Mutating a nanobody against a peptidylprolyl isomerase

The target was a peptidylprolyl isomerase from Diacronema lutheri, one of a class of enzymes that interconvert cis and trans peptide bonds preceding proline. The site combined strands, short helical stretches and loops, with aromatic, aliphatic and charged residues alongside a run of glycines.

Target sequence: MGEDTAAAAPAAEPPGGGVTHEIVRPGNGVTRPRVGSLVTVHYVGTLRSSGKTFDTSRTAGKKPISFRIGEDQVIRGCEIGVLRMSLGERALLTIPSRLGYGDAGGGGGIVPPNADLVFDVELLEIEGRSVAAIGRYEAEVRKWATTKLDAFDADDKFRAKRLREHGTRDGYAAFLDAKVREKLSAVPMHKVGGA

The binder was a 118-residue nanobody, numbered sequentially rather than by an antibody scheme.

Starting sequence: QVQLVESGGGLVQPGGSLRLSCVASGFTFSTYGMNWFRQAPGKEREFVAGVLLGFGSTYYADSVKGRFTVSRDDAKNTVYLQMNSLKPEDTGVYYCKREKYGDPPALWGQGTQVTVSS

This is the structural model for those sequences.
Amino acid sequence: MGEDTAAAAPAAEPPGGGVTHEIVRPGNGVTRPRVGSLVTVHYVGTLRSSGKTFDTSRTAGKKPISFRIGEDQVIRGCEIGVLRMSLGERALLTIPSRLGYGDAGGGGGIVPPNADLVFDVELLEIEGRSVAAIGRYEAEVRKWATTKLDAFDADDKFRAKRLREHGTRDGYAAFLDAKVREKLSAVPMHKVGGA
Amino acid sequence: QVQLVESGGGLVQPGGSLRLSCVASGFTFSTYGMNWFRQAPGKEREFVAGVLLGFGSTYYADSVKGRFTVSRDDAKNTVYLQMNSLKPEDTGVYYCKREKYGDPPALWGQGTQVTVSS
């Protein structure tokens, strides 16, 4: 099931939006960017036909790059691919030329006309939250959920209330898991432009 | 006014250096790649150097590789071409051009003359 969908008017995109996605290392599975998100990535862009690298952030002296999804700051294939990634994920994105540099190519011929591309992308941050920062927050959120479930097992009045609200211990545990996922998927808007 | 304005050209002896600037106005500079072209008398414009959109990689024509360096400063809406070890063959009018996916109409600067002569 798709997450939040744009307005009902747009035609449905094909699965994957025309970009083939191969996970190299899974992300956390819950924290995902959206259109408008500021993301920070490492990447290696290669020509599919030859394997030749035409662009990368991973050479000595270079740093990860940041861009805002939906603002034409990178090729459309990269926007499509990154929207499907979760924080910490590394993926190979195979991008057809129409979602890359098209018939014109780019960079004075460094990317030839009609070139299909492969991007090895690592999603490092979403809205300023790194894997490390999310990891610490995740630990706190999961401890909160464990504390609630421990209280359920230990406190008769607390348990009775939660059984009335959720039916079973498993129902309460599922509710707590959903709250954990909700807390971890949130992108804190109050951190735009700051720490 | 959407425009690109080159400057920094001039007369220089072989082996000399020049630094060209191209100042952009009227559009969101950071969302475009930027390329330098040159045109010698009686010849067509040819690619010299550029900065690829999005990721910032630079690329160069073989004839200038190792001698020219392109860079950009998004805060100043400016792309630069540092030209070292200049040769008479580098003589021409140098133009900057913006580049974007989806191929919007071309936008060229007016050009700046570079003359390399003894």

All structures were models, and computation, not experiment, decided whether a mutation strengthened, weakened or maintained binding. Each variant was built on and compared with the working design, the best up to that point. Mutations always refer to the binder.

Variant 1. S57F replaced a CDR2 serine that lay against target Asp55 and hydrogen-bonded to it. The mutation was computed to be unfavorable, and the complex could not be modelled reliably. A phenyl ring cannot supply that hydrogen bond and is probably a poor neighbor for a carboxylate.

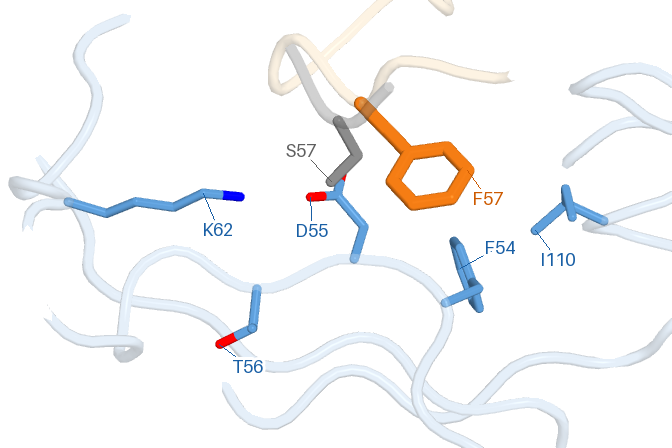
S57F near target Phe54, Asp55 and Lys62, with the old side chain gray, the new one orange and target residues blue. Here and below, any dashes link polar atoms that lie close in one sampled model; a bond that most other predictions lack is treated as absent in the text.

Variant 2. F55D altered a CDR2 phenylalanine nestled among target Tyr43, Ile65, Val74, Cys78 and Phe119. The computed effect was unfavorable, with the binder's placement left uncertain. Burying a charge in this largely nonpolar pocket would likely cost hydration while surrendering the ring's packing.

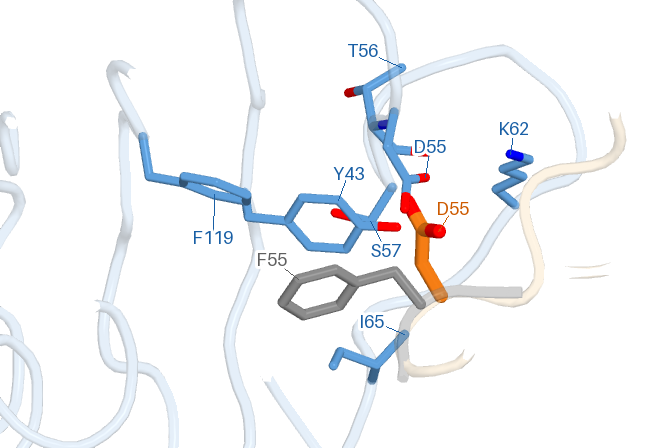
F55D laid onto the earlier design's pose, with target Tyr43, Ile65 and Phe119.

Variant 3. Y101M removed the CDR3 tyrosine that rested against the target's own Tyr101. This was computed to be unfavorable, and no dependable binding mode emerged. Flexible methionine may be a poor substitute for a broad, rigid ring.

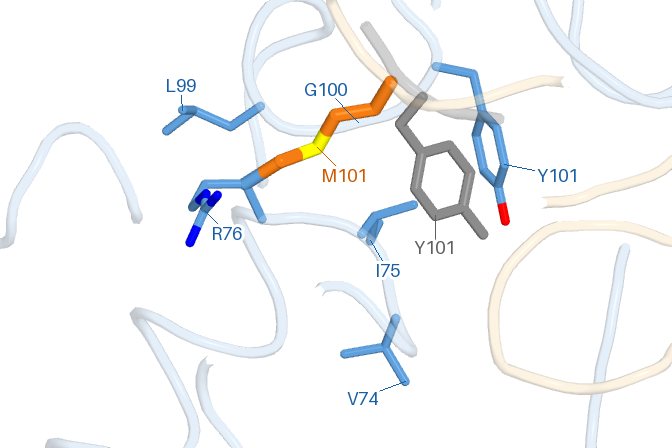
Y101M beside target Ile75, Arg76 and Tyr101.

Variant 4. F29V shortened a CDR1 residue that had no persistent contact with the target. The calculation found it favorable, and Val29 entered the working design. Valine made no lasting contact either, so the interface did not explain the gain.

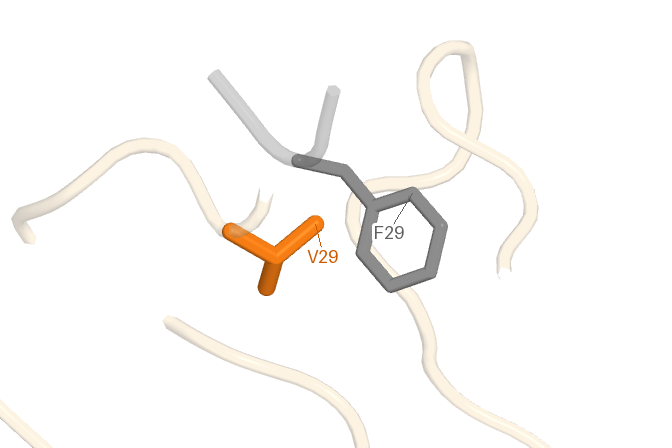
F29V, with no target residue close enough to be drawn.

Variant 5. G54L added a side chain to a CDR2 glycine that grazed target Gln73 and Val74. It was computed to be strongly unfavorable, leaving no trustworthy model of the complex. The loop may have lacked room for leucine, or needed a backbone conformation that glycine adopts more easily.

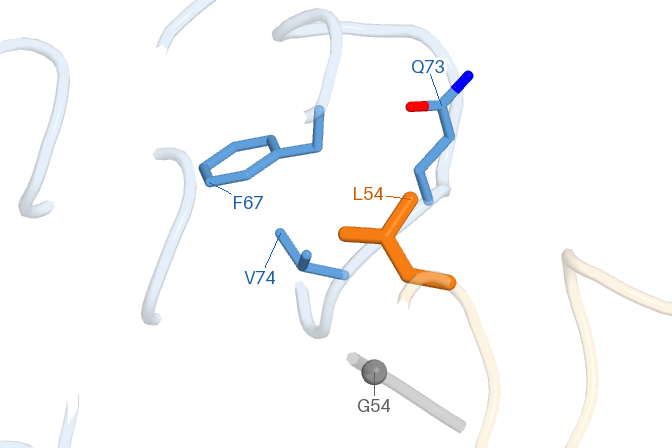
G54L laid onto the earlier design's pose, with target Phe67, Gln73 and Val74.

Variant 6. L52Q changed the CDR2 leucine lying against target Phe54, Tyr101 and Gly106. The computed result was strongly unfavorable, and the binder could not be positioned with confidence. A polar amide presumably suited this aromatic patch less well than leucine's compact hydrocarbon branch.

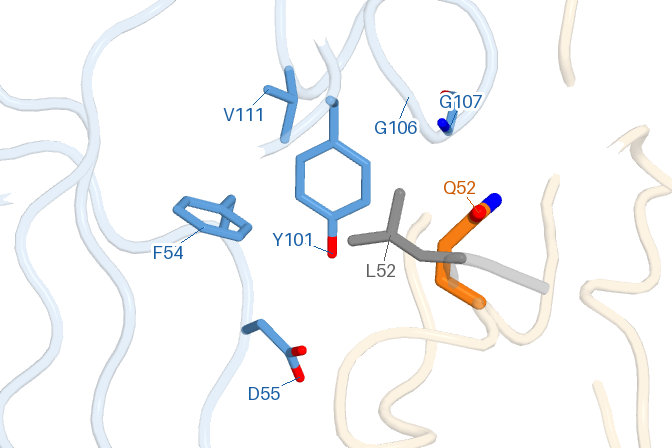
L52Q among target Phe54, Tyr101, Gly106 and Val111.

Variant 7. L53K replaced a CDR2 leucine that touched target Ile75 and hydrogen-bonded through its backbone to target Tyr101. Computation showed a strongly favorable effect, and Lys53 was carried forward. Lysine kept both interactions and added a salt bridge to target Asp72 and a hydrogen bond to that residue's backbone. Its methylene groups apparently stood in for leucine while its charged tip reached a new partner.

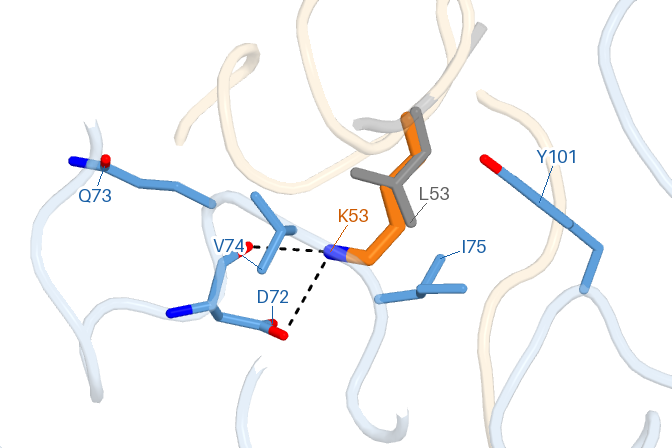
L53K with target Asp72, Ile75 and Tyr101.

Variant 8. K53G removed that lysine, which engaged target Asp72, Ile75 and Tyr101, while D103G changed a CDR3 aspartate with no regular target contact. Together they were computed to be strongly unfavorable, and the binding geometry became uncertain. Losing lysine's packing and charge was a plausible cause, although the two mutations were not separated.

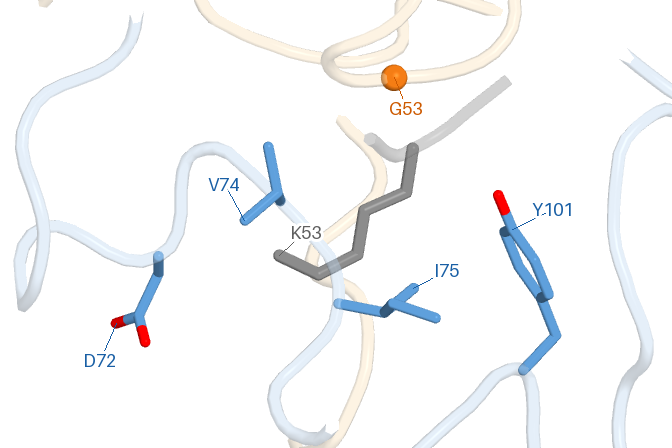
K53G with target Asp72, Ile75 and Tyr101.

Variant 9. E99D and P104A both lay in CDR3. Glu99 touched target Gly106 and hydrogen-bonded to the backbone of Gly107 and Gly108, whereas Pro104 had no stable contact. The pair was computed to be favorable, and both joined the working design. Asp99 only brushed target Gly106 and Gly107, and Ala104 remained unengaged, but binder Gly54 gained a backbone hydrogen bond to target Gln73. The binder may have settled differently, though neither mutation could be credited alone.

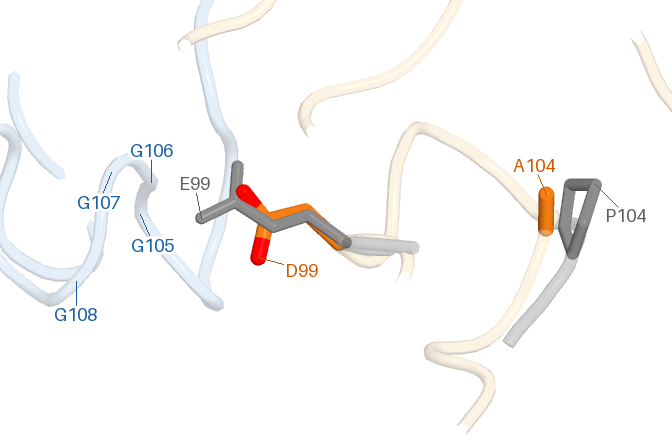
E99D and P104A, with target Gly105 through Gly108.

Variant 10. L52F enlarged the leucine that now contacted target Phe54, Tyr101, Gly106 and Val111. The exchange was computed to be strongly unfavorable. Phenylalanine kept most of these neighbors and reached target Asp55 and Gly107, but backbone hydrogen bonds from binder Lys53 to target Tyr101 and from binder Gly54 to target Gln73 disappeared. The ring probably displaced the loop. Taken with L52Q, this suggested that both size and nonpolar character mattered here.

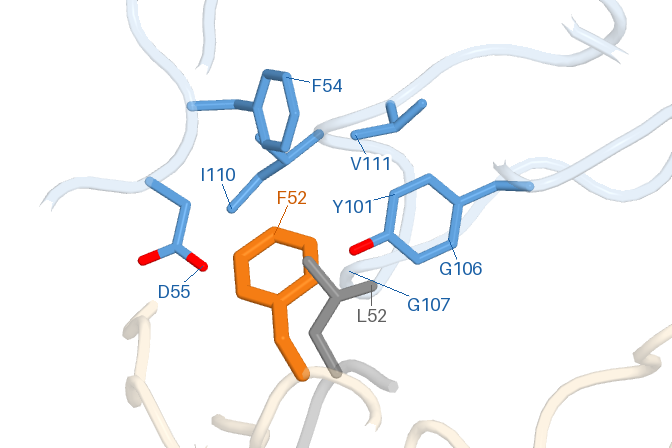
L52F among target Phe54, Asp55, Tyr101 and Val111.

Variant 11. N35D put a charge on a CDR1 residue in marginal contact with target Gly107 and Gly108. Its computed effect was neutral, and Asn35 was retained. Aspartate had no lasting target contact, and binder Leu52 lost touch with target Val111. Neither loss appeared to matter much.

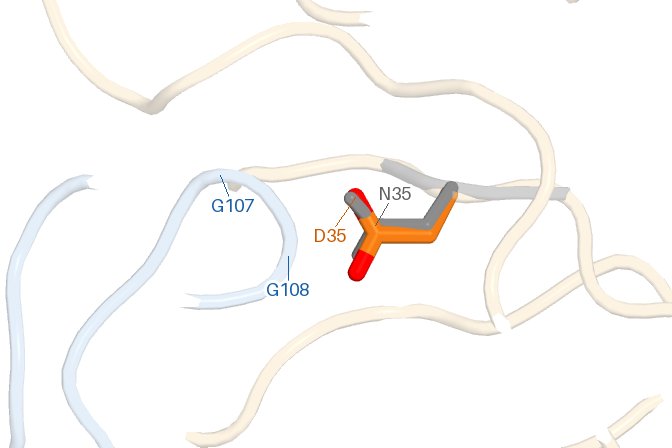
N35D near target Gly107 and Gly108.

Variant 12. F55M and S57R changed the phenylalanine in the pocket, whose partners now included target Phe67, and the serine bonded to target Asp55. The combination was computed to be strongly unfavorable. Methionine reached only target Tyr43, Ile65 and Val74. Arginine lay against target Asp55 and bonded to the backbone of target Phe54, but approached the like charge of target Lys62. The binder also lost Lys53's salt bridge and Gly54's hydrogen bonds. Poorer pocket filling and charge repulsion could both have contributed.

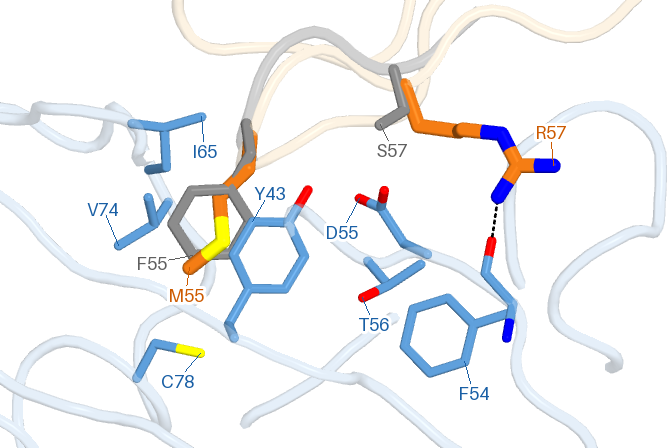
F55M and S57R with target Tyr43, Phe54, Asp55, Ile65 and Val74.

Variant 13. F55I replaced the same pocket residue, and Y101D replaced the CDR3 tyrosine, which now lay against target Ile75 and bonded to the backbone of target Arg76. Computed binding changed in a strongly unfavorable direction. Isoleucine packed only against target Ile65, although its backbone bonded to target Gln73, and aspartate made no consistent contact. Binder Leu52 and Lys53 also lost interactions. Removing two rings probably left too little complementary surface, but their shares were unresolved.

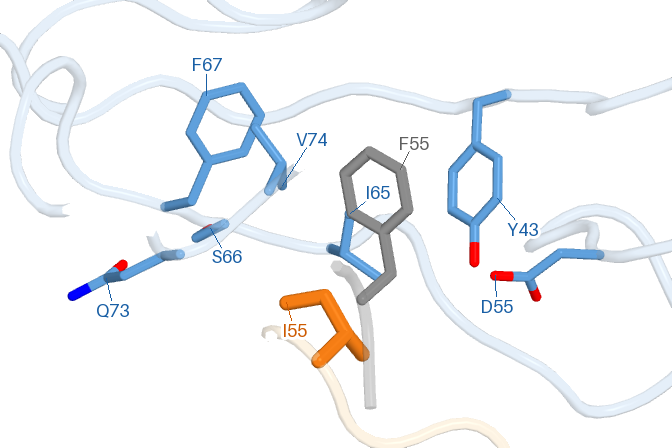
F55I with target Tyr43, Ile65, Phe67 and Val74.

Variant 14. K53L and F55I replaced the lysine paired with target Asp72 and the phenylalanine in the pocket. This pairing was computed to be strongly unfavorable. Leucine touched target Ile75 and Tyr101 but not Asp72, while isoleucine missed target Phe67, Cys78 and Phe119. Binder Gly54 lost its bonds to target Gln73. A polar anchor and a nonpolar one had apparently been weakened together.

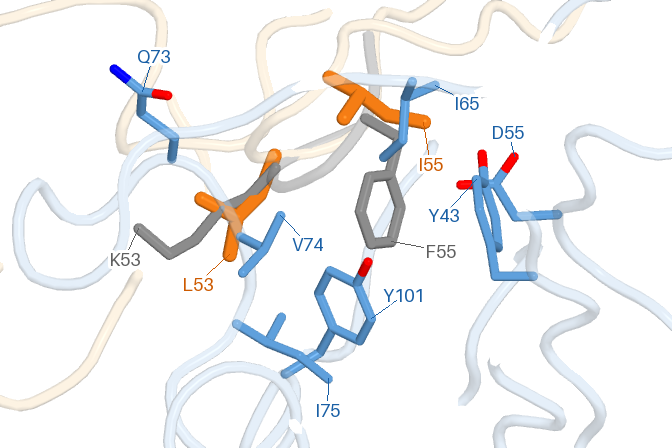
F55I and K53L with target Tyr43, Ile65, Val74, Ile75 and Tyr101.

Variant 15. K53L alone restored the original leucine in place of the lysine bonded to target Asp72. The reversion was computed to be unfavorable. Contacts with target Ile75 and Tyr101 survived, but the bonds to Asp72 vanished, as did those between binder Gly54 and target Gln73. Lysine therefore seemed to help hold the adjacent backbone in place. The larger penalty in variant 14 suggested that F55I had carried a cost of its own.

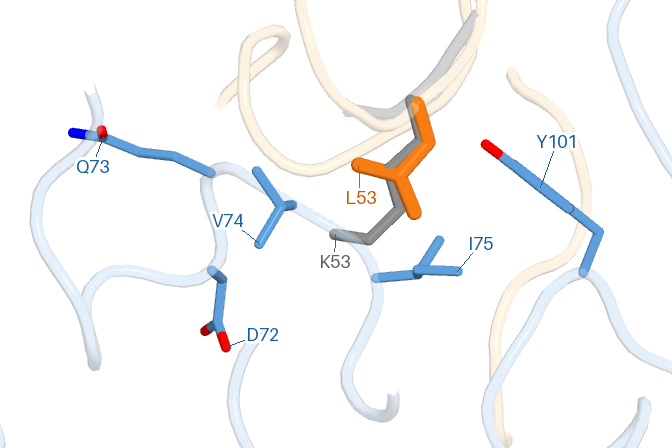
K53L with target Asp72, Gln73, Ile75 and Tyr101.

Variant 16. Y59F removed the hydroxyl from a CDR2 tyrosine that contacted target Ile110 and hydrogen-bonded to the backbone of target Phe54. It was computed to make little difference, and Tyr59 stayed. Phenylalanine lay against both target residues, so packing may have offset the lost hydrogen bond.

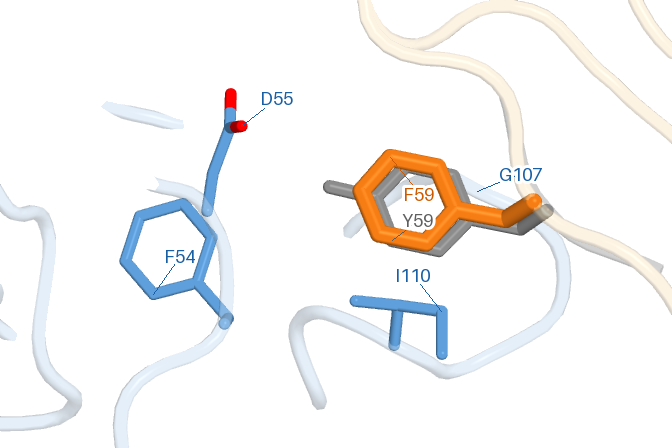
Y59F with target Phe54 and Ile110.

The best design was variant 9, which carried F29V, L53K, E99D and P104A. It was computed to be far more favorable than the starting nanobody, and its interface was modelled with confidence.

Final sequence: QVQLVESGGGLVQPGGSLRLSCVASGFTVSTYGMNWFRQAPGKEREFVAGVLKGFGSTYYADSVKGRFTVSRDDAKNTVYLQMNSLKPEDTGVYYCKRDKYGDAPALWGQGTQVTVSS

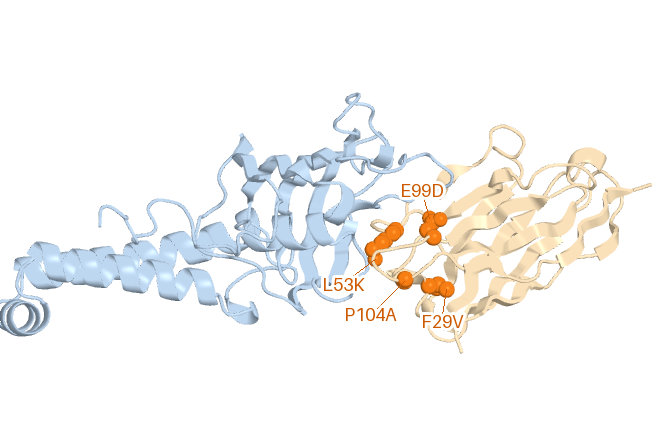
The final complex, with the target pale blue, the binder pale orange and side chains that differ from the start as orange spheres.

For this target, the predictions favored an interface carried mainly by CDR2. They called for binder Phe55 to fill the pocket lined by target Tyr43, Ile65, Phe67, Val74, Cys78 and Phe119, and for the medium-sized, nonpolar binder Leu52 against target Phe54 and Tyr101. Between them, binder Lys53 supplied a long, positive side chain for target Asp72, and Gly54 brought the backbone close to target Gln73. Small, polar binder Ser57 suited target Asp55, while either aromatic residue tested at position 59 served against target Ile110. In CDR3, the models preferred Tyr101 beside target Ile75 and Arg76, with Lys100 forming a salt bridge to target Asp103, although that lysine was never varied.

The predictions argued against a charge or a smaller side chain at binder position 55, a polar or larger one at 52, bulk at 54 or 57, and loss of the charge at 53 or the ring at 101.